Client: The target is a CUB domain of mouse low-density lipoprotein receptor-related protein 12. The site spans several strands and their neighbouring loops, and the binder is an antibody Fv.

Target: CGQWLKYFYGTFNSPNYPDFYPPGSNCTWLIDTGDHRKVILRFTDFKLDGTGYGDYVKIYDGLEENPRKLLRVLTAFDSHAPLTVVSSSGQIRVHFCADKVNAARGFNATYQVD

Starting Fv: VH: EVKLEESGGGLVQPGGSMKLSCAASGFIISLYNMDWVRQSPEKGLEWVAEILDDDYGYAIHYAESVKGRFTVSRDDSKSSVYLQMNSLRAEDTGIYYCSGPVAEYWGQGTLVTVSA VL: QVVLTQSPGIMSASPGEKVTITCSASSSVDLIYWFQQKPGTSPKLWIYSTSQLASGVPARFRGSGSGTSYSLTISRMEAEDAATYYCQQLSDDSITFGGGTKLEIK

Co-folded model of the target and the binder:
Amino acid sequence: CGQWLKYFYGTFNSPNYPDFYPPGSNCTWLIDTGDHRKVILRFTDFKLDGTGYGDYVKIYDGLEENPRKLLRVLTAFDSHAPLTVVSSSGQIRVHFCADKVNAARGFNATYQVD
Amino acid sequence: EVKLEESGGGLVQPGGSMKLSCAASGFIISLYNMDWVRQSPEKGLEWVAEILDDDYGYAIHYAESVKGRFTVSRDDSKSSVYLQMNSLRAEDTGIYYCSGPVAEYWGQGTLVTVSA
Amino acid sequence: QVVLTQSPGIMSASPGEKVTITCSASSSVDLIYWFQQKPGTSPKLWIYSTSQLASGVPARFRGSGSGTSYSLTISRMEAEDAATYYCQQLSDDSITFGGGTKLEIK
Repeated sequence: CGQWLKYFYGTFNSPNYPDFYPPGSNCTWLIDTGDHRKVILRFTDFKLDGTGYGDYVKIYDGLEENPRKLLRVLTAFDSHAPLTVVSSSGQIRVHFCADKVNAARGFNATYQVD
Repeated sequence: EVKLEESGGGLVQPGGSMKLSCAASGFIISLYNMDWVRQSPEKGLEWVAEILDDDYGYAIHYAESVKGRFTVSRDDSKSSVYLQMNSLRAEDTGIYYCSGPVAEYWGQGTLVTVSA
Repeated sequence: QVVLTQSPGIMSASPGEKVTITCSASSSVDLIYWFQQKPGTSPKLWIYSTSQLASGVPARFRGSGSGTSYSLTISRMEAEDAATYYCQQLSDDSITFGGGTKLEIK
């Protein structure tokens, strides 16, 4: 699961959204608009399972899993949707990982250039 | 609720050793990058060391000022990260914090005083 | 290693005044983080990704800048804003903080 997103706006969601995402999900979305403008990423709904603590969303500035470019880590404890993350350029990487213990409805996200 | 709690600080003589602990609850510590940061009146905030998560093979990096003297380790069964400090110097005096992920959570800190 | 220089080191402001704190980098950086710290407490993430307010941060705060020049601005000073503010950058070679700006209420 996951997607390569190249348009200057778009929408994506966790697998099965709004139904529960599959346990063991491992999905990557690569937003690469081809534009220099910052990308505004907004989670309009966000619910992860907290039972095993193994579910997360990591958001990077750029397309690489570079620890120096990690912008946010979202977990079950992030209850303040909508959540907004802004890149420095036209690129964002979003990595969703779920453990094999239970699930929740997941998330819906939109993005656009600034 | 995510909680970080440092312990193990105290008074130690120059050249001595001390081991700090950071206990985490509310997340699996091995899935997230964790940092040690210290603070003194003279230098303010100073990054000390990091241990990266599973996605980065648990790579460990140190500030140049502590390299060779400090060692980070983890014990996933105890949800803890440790900082072993050897050959301590007066300039290592400060409050030591653990923080993560992405510095969103900080413990309350533990004071380390290196004095004769 | 990227050196962050904050200015001023200490300042005072009256309630309602506009406050600007700067963070200059010795070489270009992509993003700056800001932390607020009050005496006896741990630093708190205040602004991330240069301009995004952390949860619970009042709207009177603003972060801006690019390249080597970044700032934190308070549109109208409140007594509760008195604190020390630190900027931070993360590069492949280093993680560094600025020296801090102590902001006092008059």

Consultant: Every structure and outcome here is computed, with no experiment to confirm it. Numbering is sequential along each chain. Binder residues carry VH or VL, and unlabelled residues are the target's. Each variant is compared with the parent, the best design so far.

Client: VH Glu50 forms a salt bridge with Arg68. Good or bad for binding: VH E50D?

Consultant: Neither, as predicted, so the parent stays. The shorter aspartate still reaches Arg68, which suggests either acid serves.

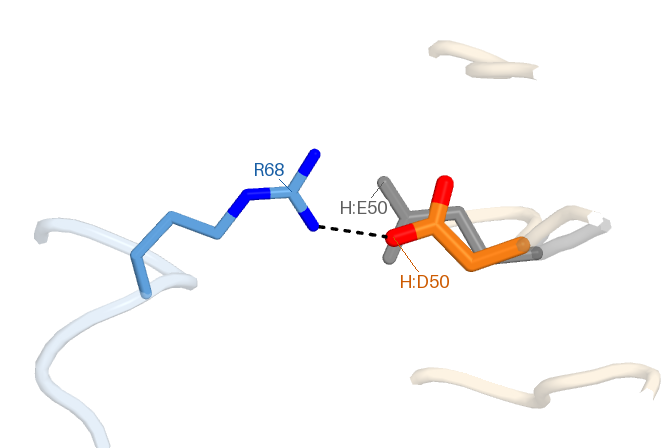
VH E50D beside Arg68, with the old side chain gray, the new one orange and target residues blue. The close-ups each come from a single predicted structure, whose polar contacts are dashed; only those that persist from model to model count as bonds in the text.

Client: VH Leu31 touches Gly54 and Tyr56, its backbone hydrogen-bonding to Lys58, while VL Ile95 meets Arg68. What does VH L31D + VL I95Y do to the strength of the complex?

Consultant: It is predicted to weaken it greatly, leaving no reliable binding arrangement. Burying a charge or crowding Arg68 could be responsible.

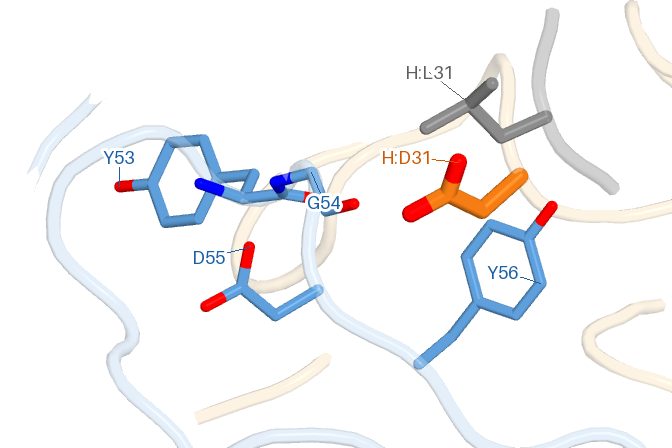
VH L31D, overlaid on the parent's pose, near target Tyr53, Gly54 and Tyr56.

Client: VL Asp30 pairs with Lys69, and VL Leu90 rests against Arg68. Rate VL D30G + VL L90I: helps, hurts, or neutral?

Consultant: Neutral in the prediction. Isoleucine keeps the Arg68 contact, while glycine only grazes Ser88. The Lys69 salt bridge seems dispensable.

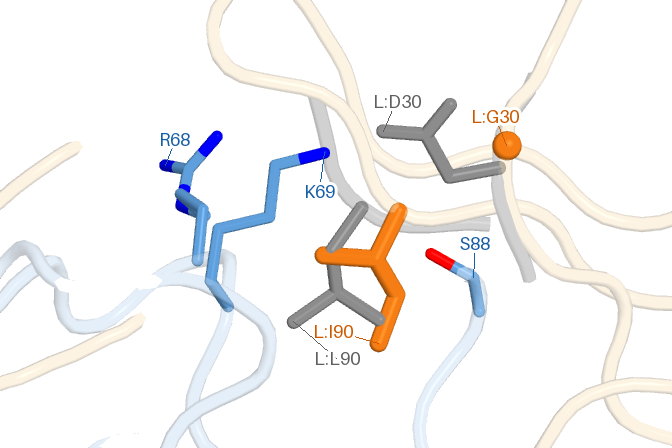
VL D30G + VL L90I with target Arg68, Lys69 and Ser88.

Client: VH Tyr32 contacts Tyr56, Val73 and Thr75, and VH Asp53 pairs with Lys58. VL Tyr33 brushes Leu70 and Leu71, and the VL Ser91 backbone bonds to Arg68. Is VH Y32N + VH D53L + VL Y33F + VL S91K good or bad?

Consultant: Very bad for predicted binding, and the Fv cannot be placed with confidence. Losing a ring and a salt bridge together may be too much.

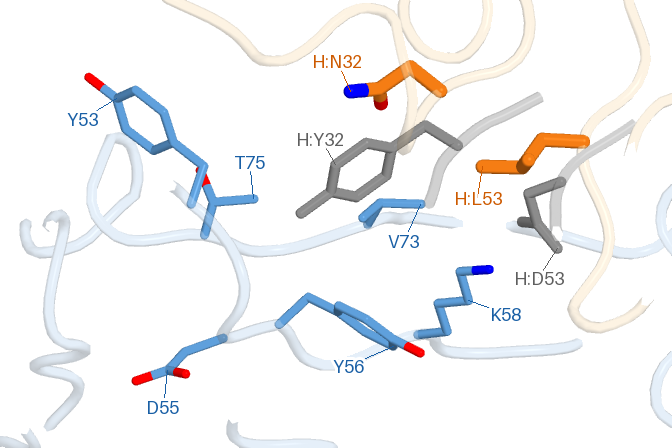
VH Y32N + VH D53L with target Tyr56, Lys58, Val73 and Thr75.

Client: What does VH Y32F alone do, at that same patch of Tyr56, Val73 and Thr75?

Consultant: Nothing notable to computed strength. Phenylalanine keeps Tyr56 and Val73 and trades Thr75 for Lys58, so the hydroxyl appears unnecessary.

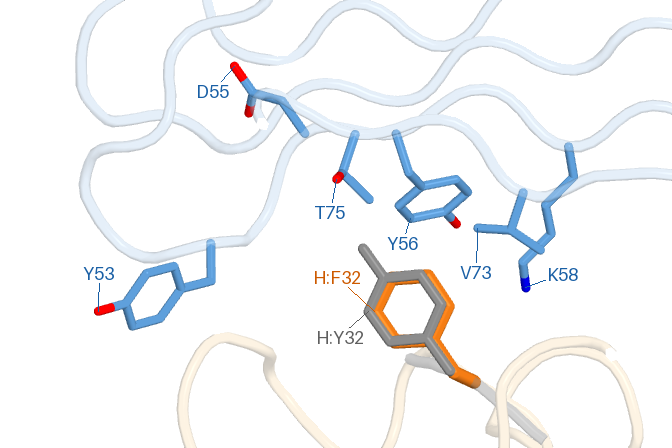
VH Y32F among target Tyr56, Lys58, Val73 and Thr75.

Client: VH Tyr56 lies against Glu65 and Pro67, hydrogen-bonding to Tyr60 and the Glu65 backbone. How do you rate VH Y56S?

Consultant: It hurts predicted binding. Serine loses both bonds and hardly reaches Pro67, and VL Ser49 loses its bond to the Val86 backbone. Serine is probably too small to cover this loop.

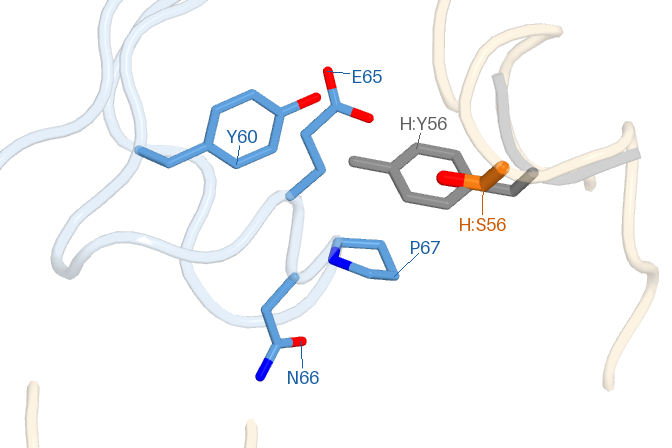
VH Y56S facing target Tyr60, Glu65 and Pro67.

Client: VL Tyr48 leans on Arg72, bonding to it and to the Thr84 backbone. Changing both tyrosines, is VH Y56H + VL Y48P good or bad?

Consultant: Neither, by prediction. Histidine contacts Tyr60 and Pro67 and keeps the Glu65 backbone bond, so another ring apparently can substitute. Proline makes no lasting contact, though new bonds elsewhere, including VL Ser51 to Lys38, may compensate.

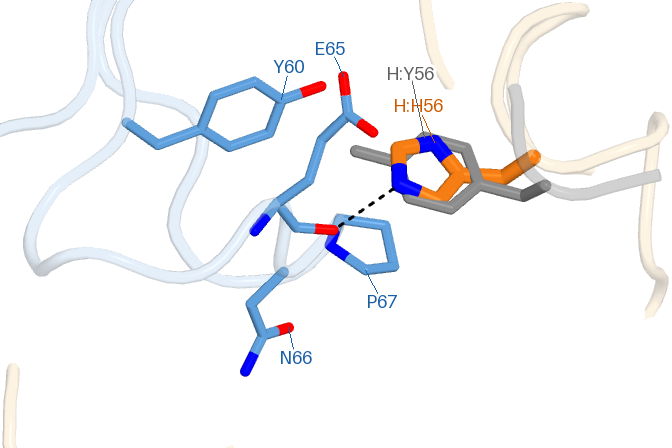
VH Y56H facing target Tyr60, Glu65 and Pro67.

Client: VH Leu31 sits against Gly54 and Tyr56, and VL Gln52 against Val86. What does VH L31H + VL Q52N do to the complex?

Consultant: It strengthens the modelled complex and becomes the parent. Both keep those contacts and add a hydrogen bond to target backbone, histidine at Tyr53 and asparagine at Val86. Either bond could contribute.

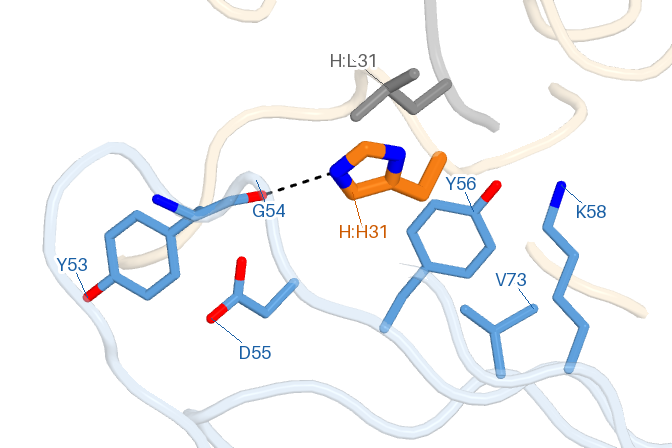
VH L31H near target Tyr53, Gly54 and Tyr56.

Client: VH Leu52 touches Pro67, and VH Tyr56 touches Tyr60 and Pro67. VL Asp30 pairs with Lys69, and VL Ser49 skims Asp61, Leu71 and Ser88. Rate VH L52I + VH Y56W + VL D30M + VL S49A.

Consultant: It hurts predicted binding badly. Isoleucine and alanine keep similar contacts, and methionine meets Lys69 without a salt bridge. Tryptophan lies along Glu65, Asn66 and Pro67, leaving Tyr60. It may be too bulky, but its effect isn't isolated.

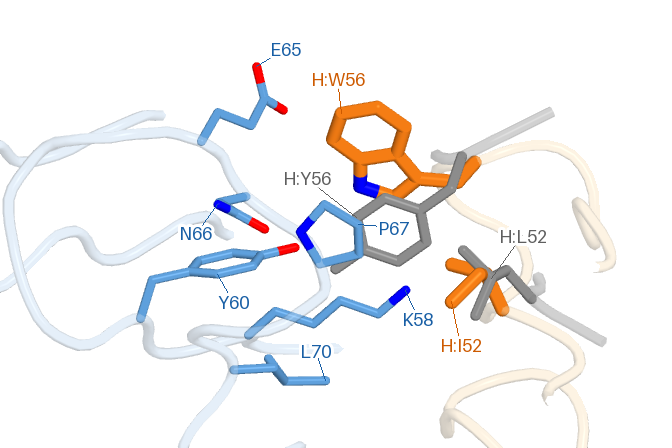
VH Y56W + VH L52I with target Tyr60, Glu65, Asn66 and Pro67.

Client: VH Gly26 grazes Phe77, and VH Glu50 pairs with Arg68. Good or bad: VH G26T + VH E50F?

Consultant: Bad for expected binding. Threonine still only grazes Phe77, while phenylalanine meets Arg68 without balancing its charge. The lost salt bridge is the likelier cause.

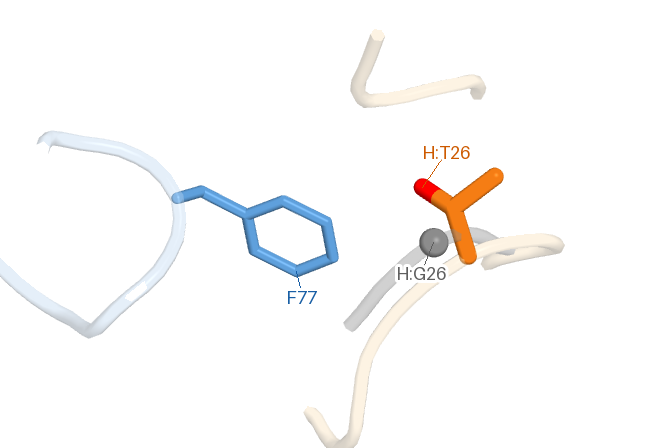
VH G26T beside target Phe77.

Client: VH Asp53 pairs with Lys58, and VL Ser51 bonds to Lys38. What does VH D53W + VL S51Q do to the complex?

Consultant: It weakens it in the prediction. Tryptophan spreads over Lys58, Tyr60, Pro67 and Leu70, and glutamine keeps the Lys38 bond and reaches Val86. However, Lys58 loses its salt bridges to both VH Asp53 and VH Asp55, which probably outweighs the added packing.

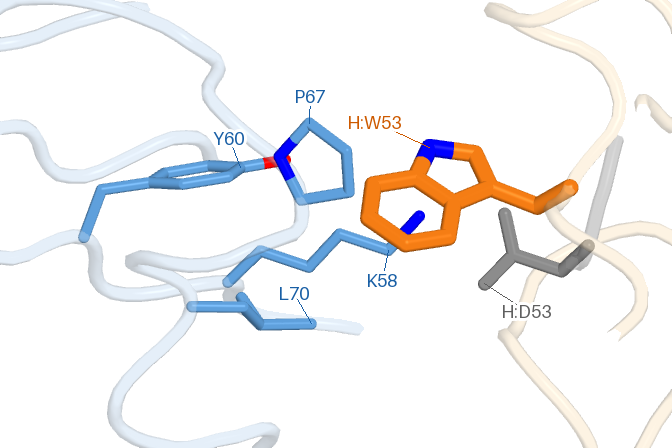
VH D53W with target Lys58, Tyr60, Pro67 and Leu70.

Client: VH Leu52 contacts Pro67, and VL Tyr48 now rests on Leu71. Does VH L52M + VL Y48W help, hurt, or neither?

Consultant: It hurts computed binding. Both keep their partners, so the contacts don't explain the drop.

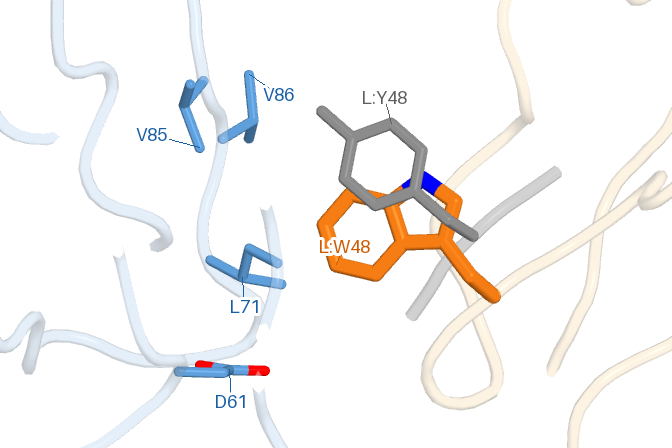
VL Y48W near target Asp61, Leu71, Val85 and Val86.

Client: VH His31 bonds to the Tyr53 backbone and touches Gly54 and Tyr56. Is the reversion VH H31L good or bad?

Consultant: Neither, as modelled, so histidine stays. Leucine contacts Tyr56 and Thr75, and VL Asn52 gains a bond to the Ser87 backbone. The Tyr53 bond looks optional, hinting that VL Q52N mattered more earlier.

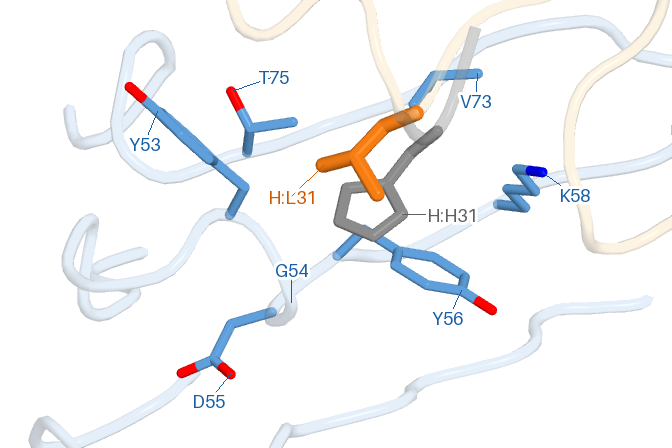
VH H31L near target Tyr53, Gly54, Tyr56 and Thr75.

Client: VH Tyr105 has no stable target contact, and VL Ser49 skims Asp61, Leu71 and Ser88. What does VH Y105I + VL S49F do?

Consultant: Nothing notable to predicted strength. Isoleucine stays uninvolved, while phenylalanine settles against those three residues and Lys69. More contact apparently needn't mean a better design.

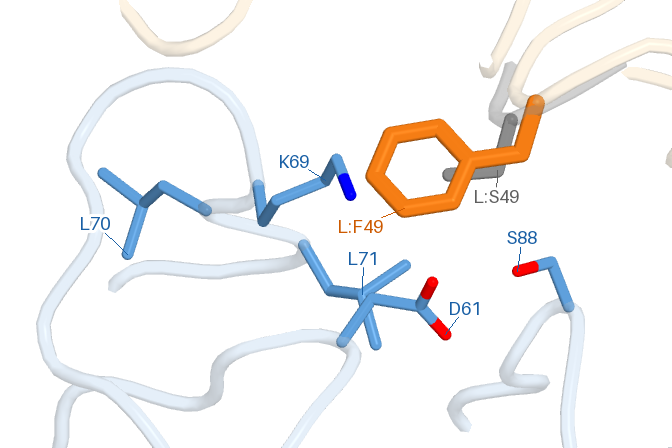
VL S49F with target Asp61, Lys69, Leu71 and Ser88.

Client: VH Asp53 pairs with Lys58. In CDR-H3, VH Pro101 brushes Val73, VH Val102 contacts Leu70 and Leu71, and VH Tyr105 lacks a steady partner. Rate VH D53H + VH P101S + VH V102I + VH Y105R.

Consultant: It hurts severely in the prediction, which yields no trustworthy complex. Removing the acid beside Lys58 is a plausible cause, as is reshaping CDR-H3.

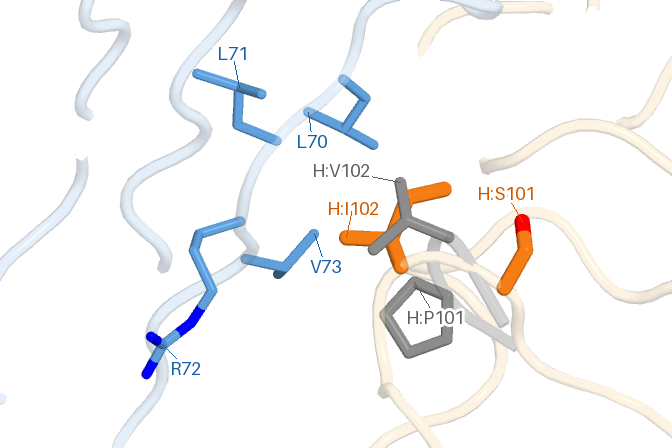
VH V102I + VH P101S along target Leu70, Leu71, Arg72 and Val73.

Client: VH Tyr32 now rests against Val73. Good or bad for binding: VH Y32H?

Consultant: Good, by prediction, and it joins the parent. Histidine keeps Val73, so its own contacts don't explain the gain. Indirect effects may: VL Asn52 bonds to the Ser87 backbone, and VH Asp55 no longer sits near the like-charged Glu65. Both shifts also occur without improvement, though.

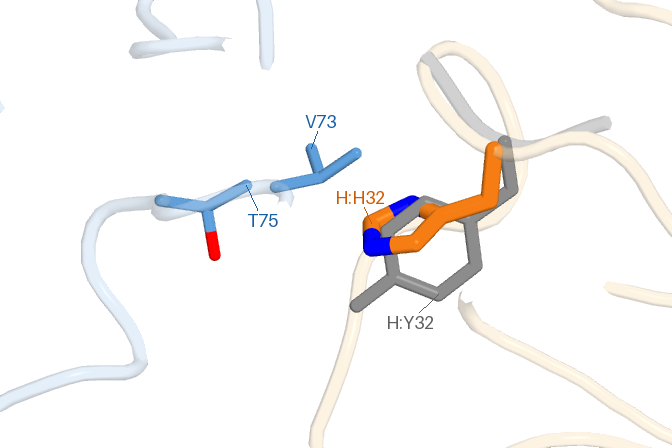
VH Y32H beside target Val73 and Thr75.

Client: VL Leu90 lies against Arg68, and VL Asp92 lightly touches Asn66 and Arg68. What does VL L90K + VL D92E do to the complex?

Consultant: It is predicted to strengthen it, and both mutations carry forward. Each new residue merely grazes Arg68, leaving the gain unexplained by contacts.

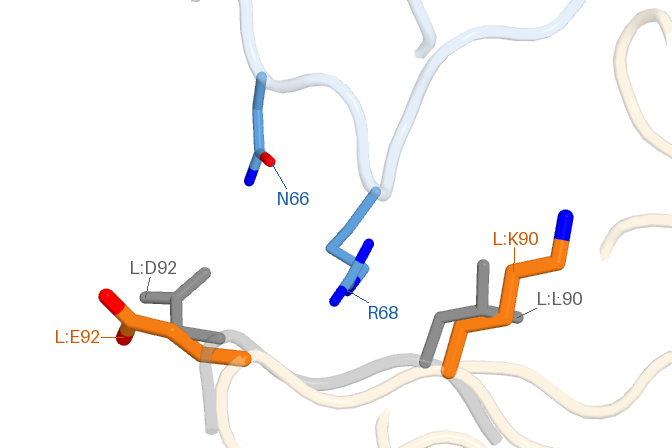
VL L90K + VL D92E near target Asn66 and Arg68.

Client: VH Asp55 bonds to target Tyr56 and pairs with Lys58. VH Tyr56 bonds to Tyr60 and covers Pro67. VH Pro101 lacks a steady contact, and VH Val102 meets Leu70 and Leu71. Rate VH D55N + VH Y56F + VH P101L + VH V102A.

Consultant: It helps predicted binding and becomes the parent. Asparagine hydrogen-bonds to Glu65, phenylalanine covers Glu65 and Pro67, leucine reaches Val73, and alanine keeps Leu70. A neutral amide may suit the acidic neighbour, and leucine the hydrophobic strand, but no single mutation can take the credit.

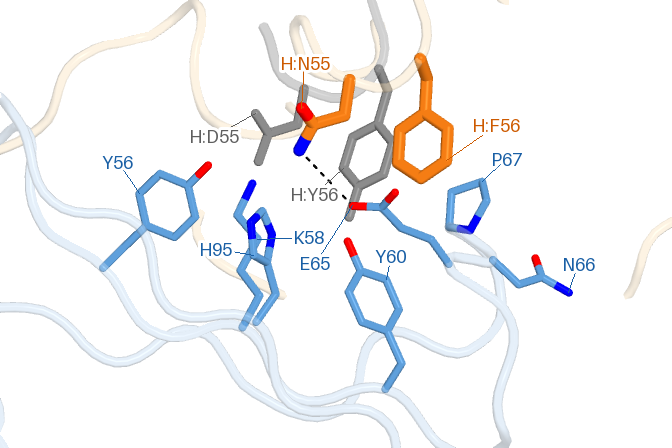
VH Y56F + VH D55N with target Tyr56, Lys58, Tyr60, Glu65 and Pro67.

Client: Which design is best overall?

Consultant: That one, predicted to be far better than the start, with a confidently modelled interface. It carries L31H + Y32H + D55N + Y56F + P101L + V102A in VH and Q52N + L90K + D92E in VL.

Final Fv: VH: EVKLEESGGGLVQPGGSMKLSCAASGFIISHHNMDWVRQSPEKGLEWVAEILDDNFGYAIHYAESVKGRFTVSRDDSKSSVYLQMNSLRAEDTGIYYCSGLAAEYWGQGTLVTVSA VL: QVVLTQSPGIMSASPGEKVTITCSASSSVDLIYWFQQKPGTSPKLWIYSTSNLASGVPARFRGSGSGTSYSLTISRMEAEDAATYYCQQKSEDSITFGGGTKLEIK

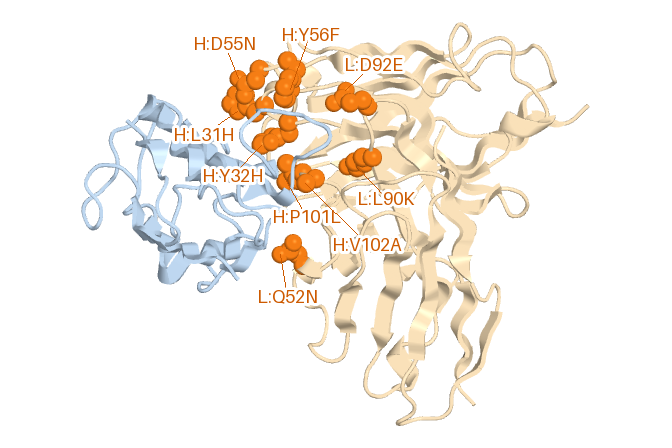
The whole final complex, with the target pale blue, the binder pale orange and side chains that differ from the start as orange spheres.

Client: So what does this target want from a binder?

Consultant: The predictions favor acids at VH 50 and VH 53, facing Arg68 and Lys58, although VH 53 is never changed alone. They favor a moderately sized ring at VH 56 over Pro67, and histidine at VH 32 near target Tyr56 and Val73. With support only from combined mutations, they also favor asparagines at VL 52 and VH 55, bonding to the Val86 backbone and to Glu65, hydrophobic residues at VH 101 and VH 102 against Val73 and Leu70, and VL Lys90 with VL Glu92.

They argue against shrinking VH 56 to serine and, less certainly, against tryptophan there, an acid at VH 31, or trading the salt bridges at VH 50 and VH 53 for hydrophobic bulk.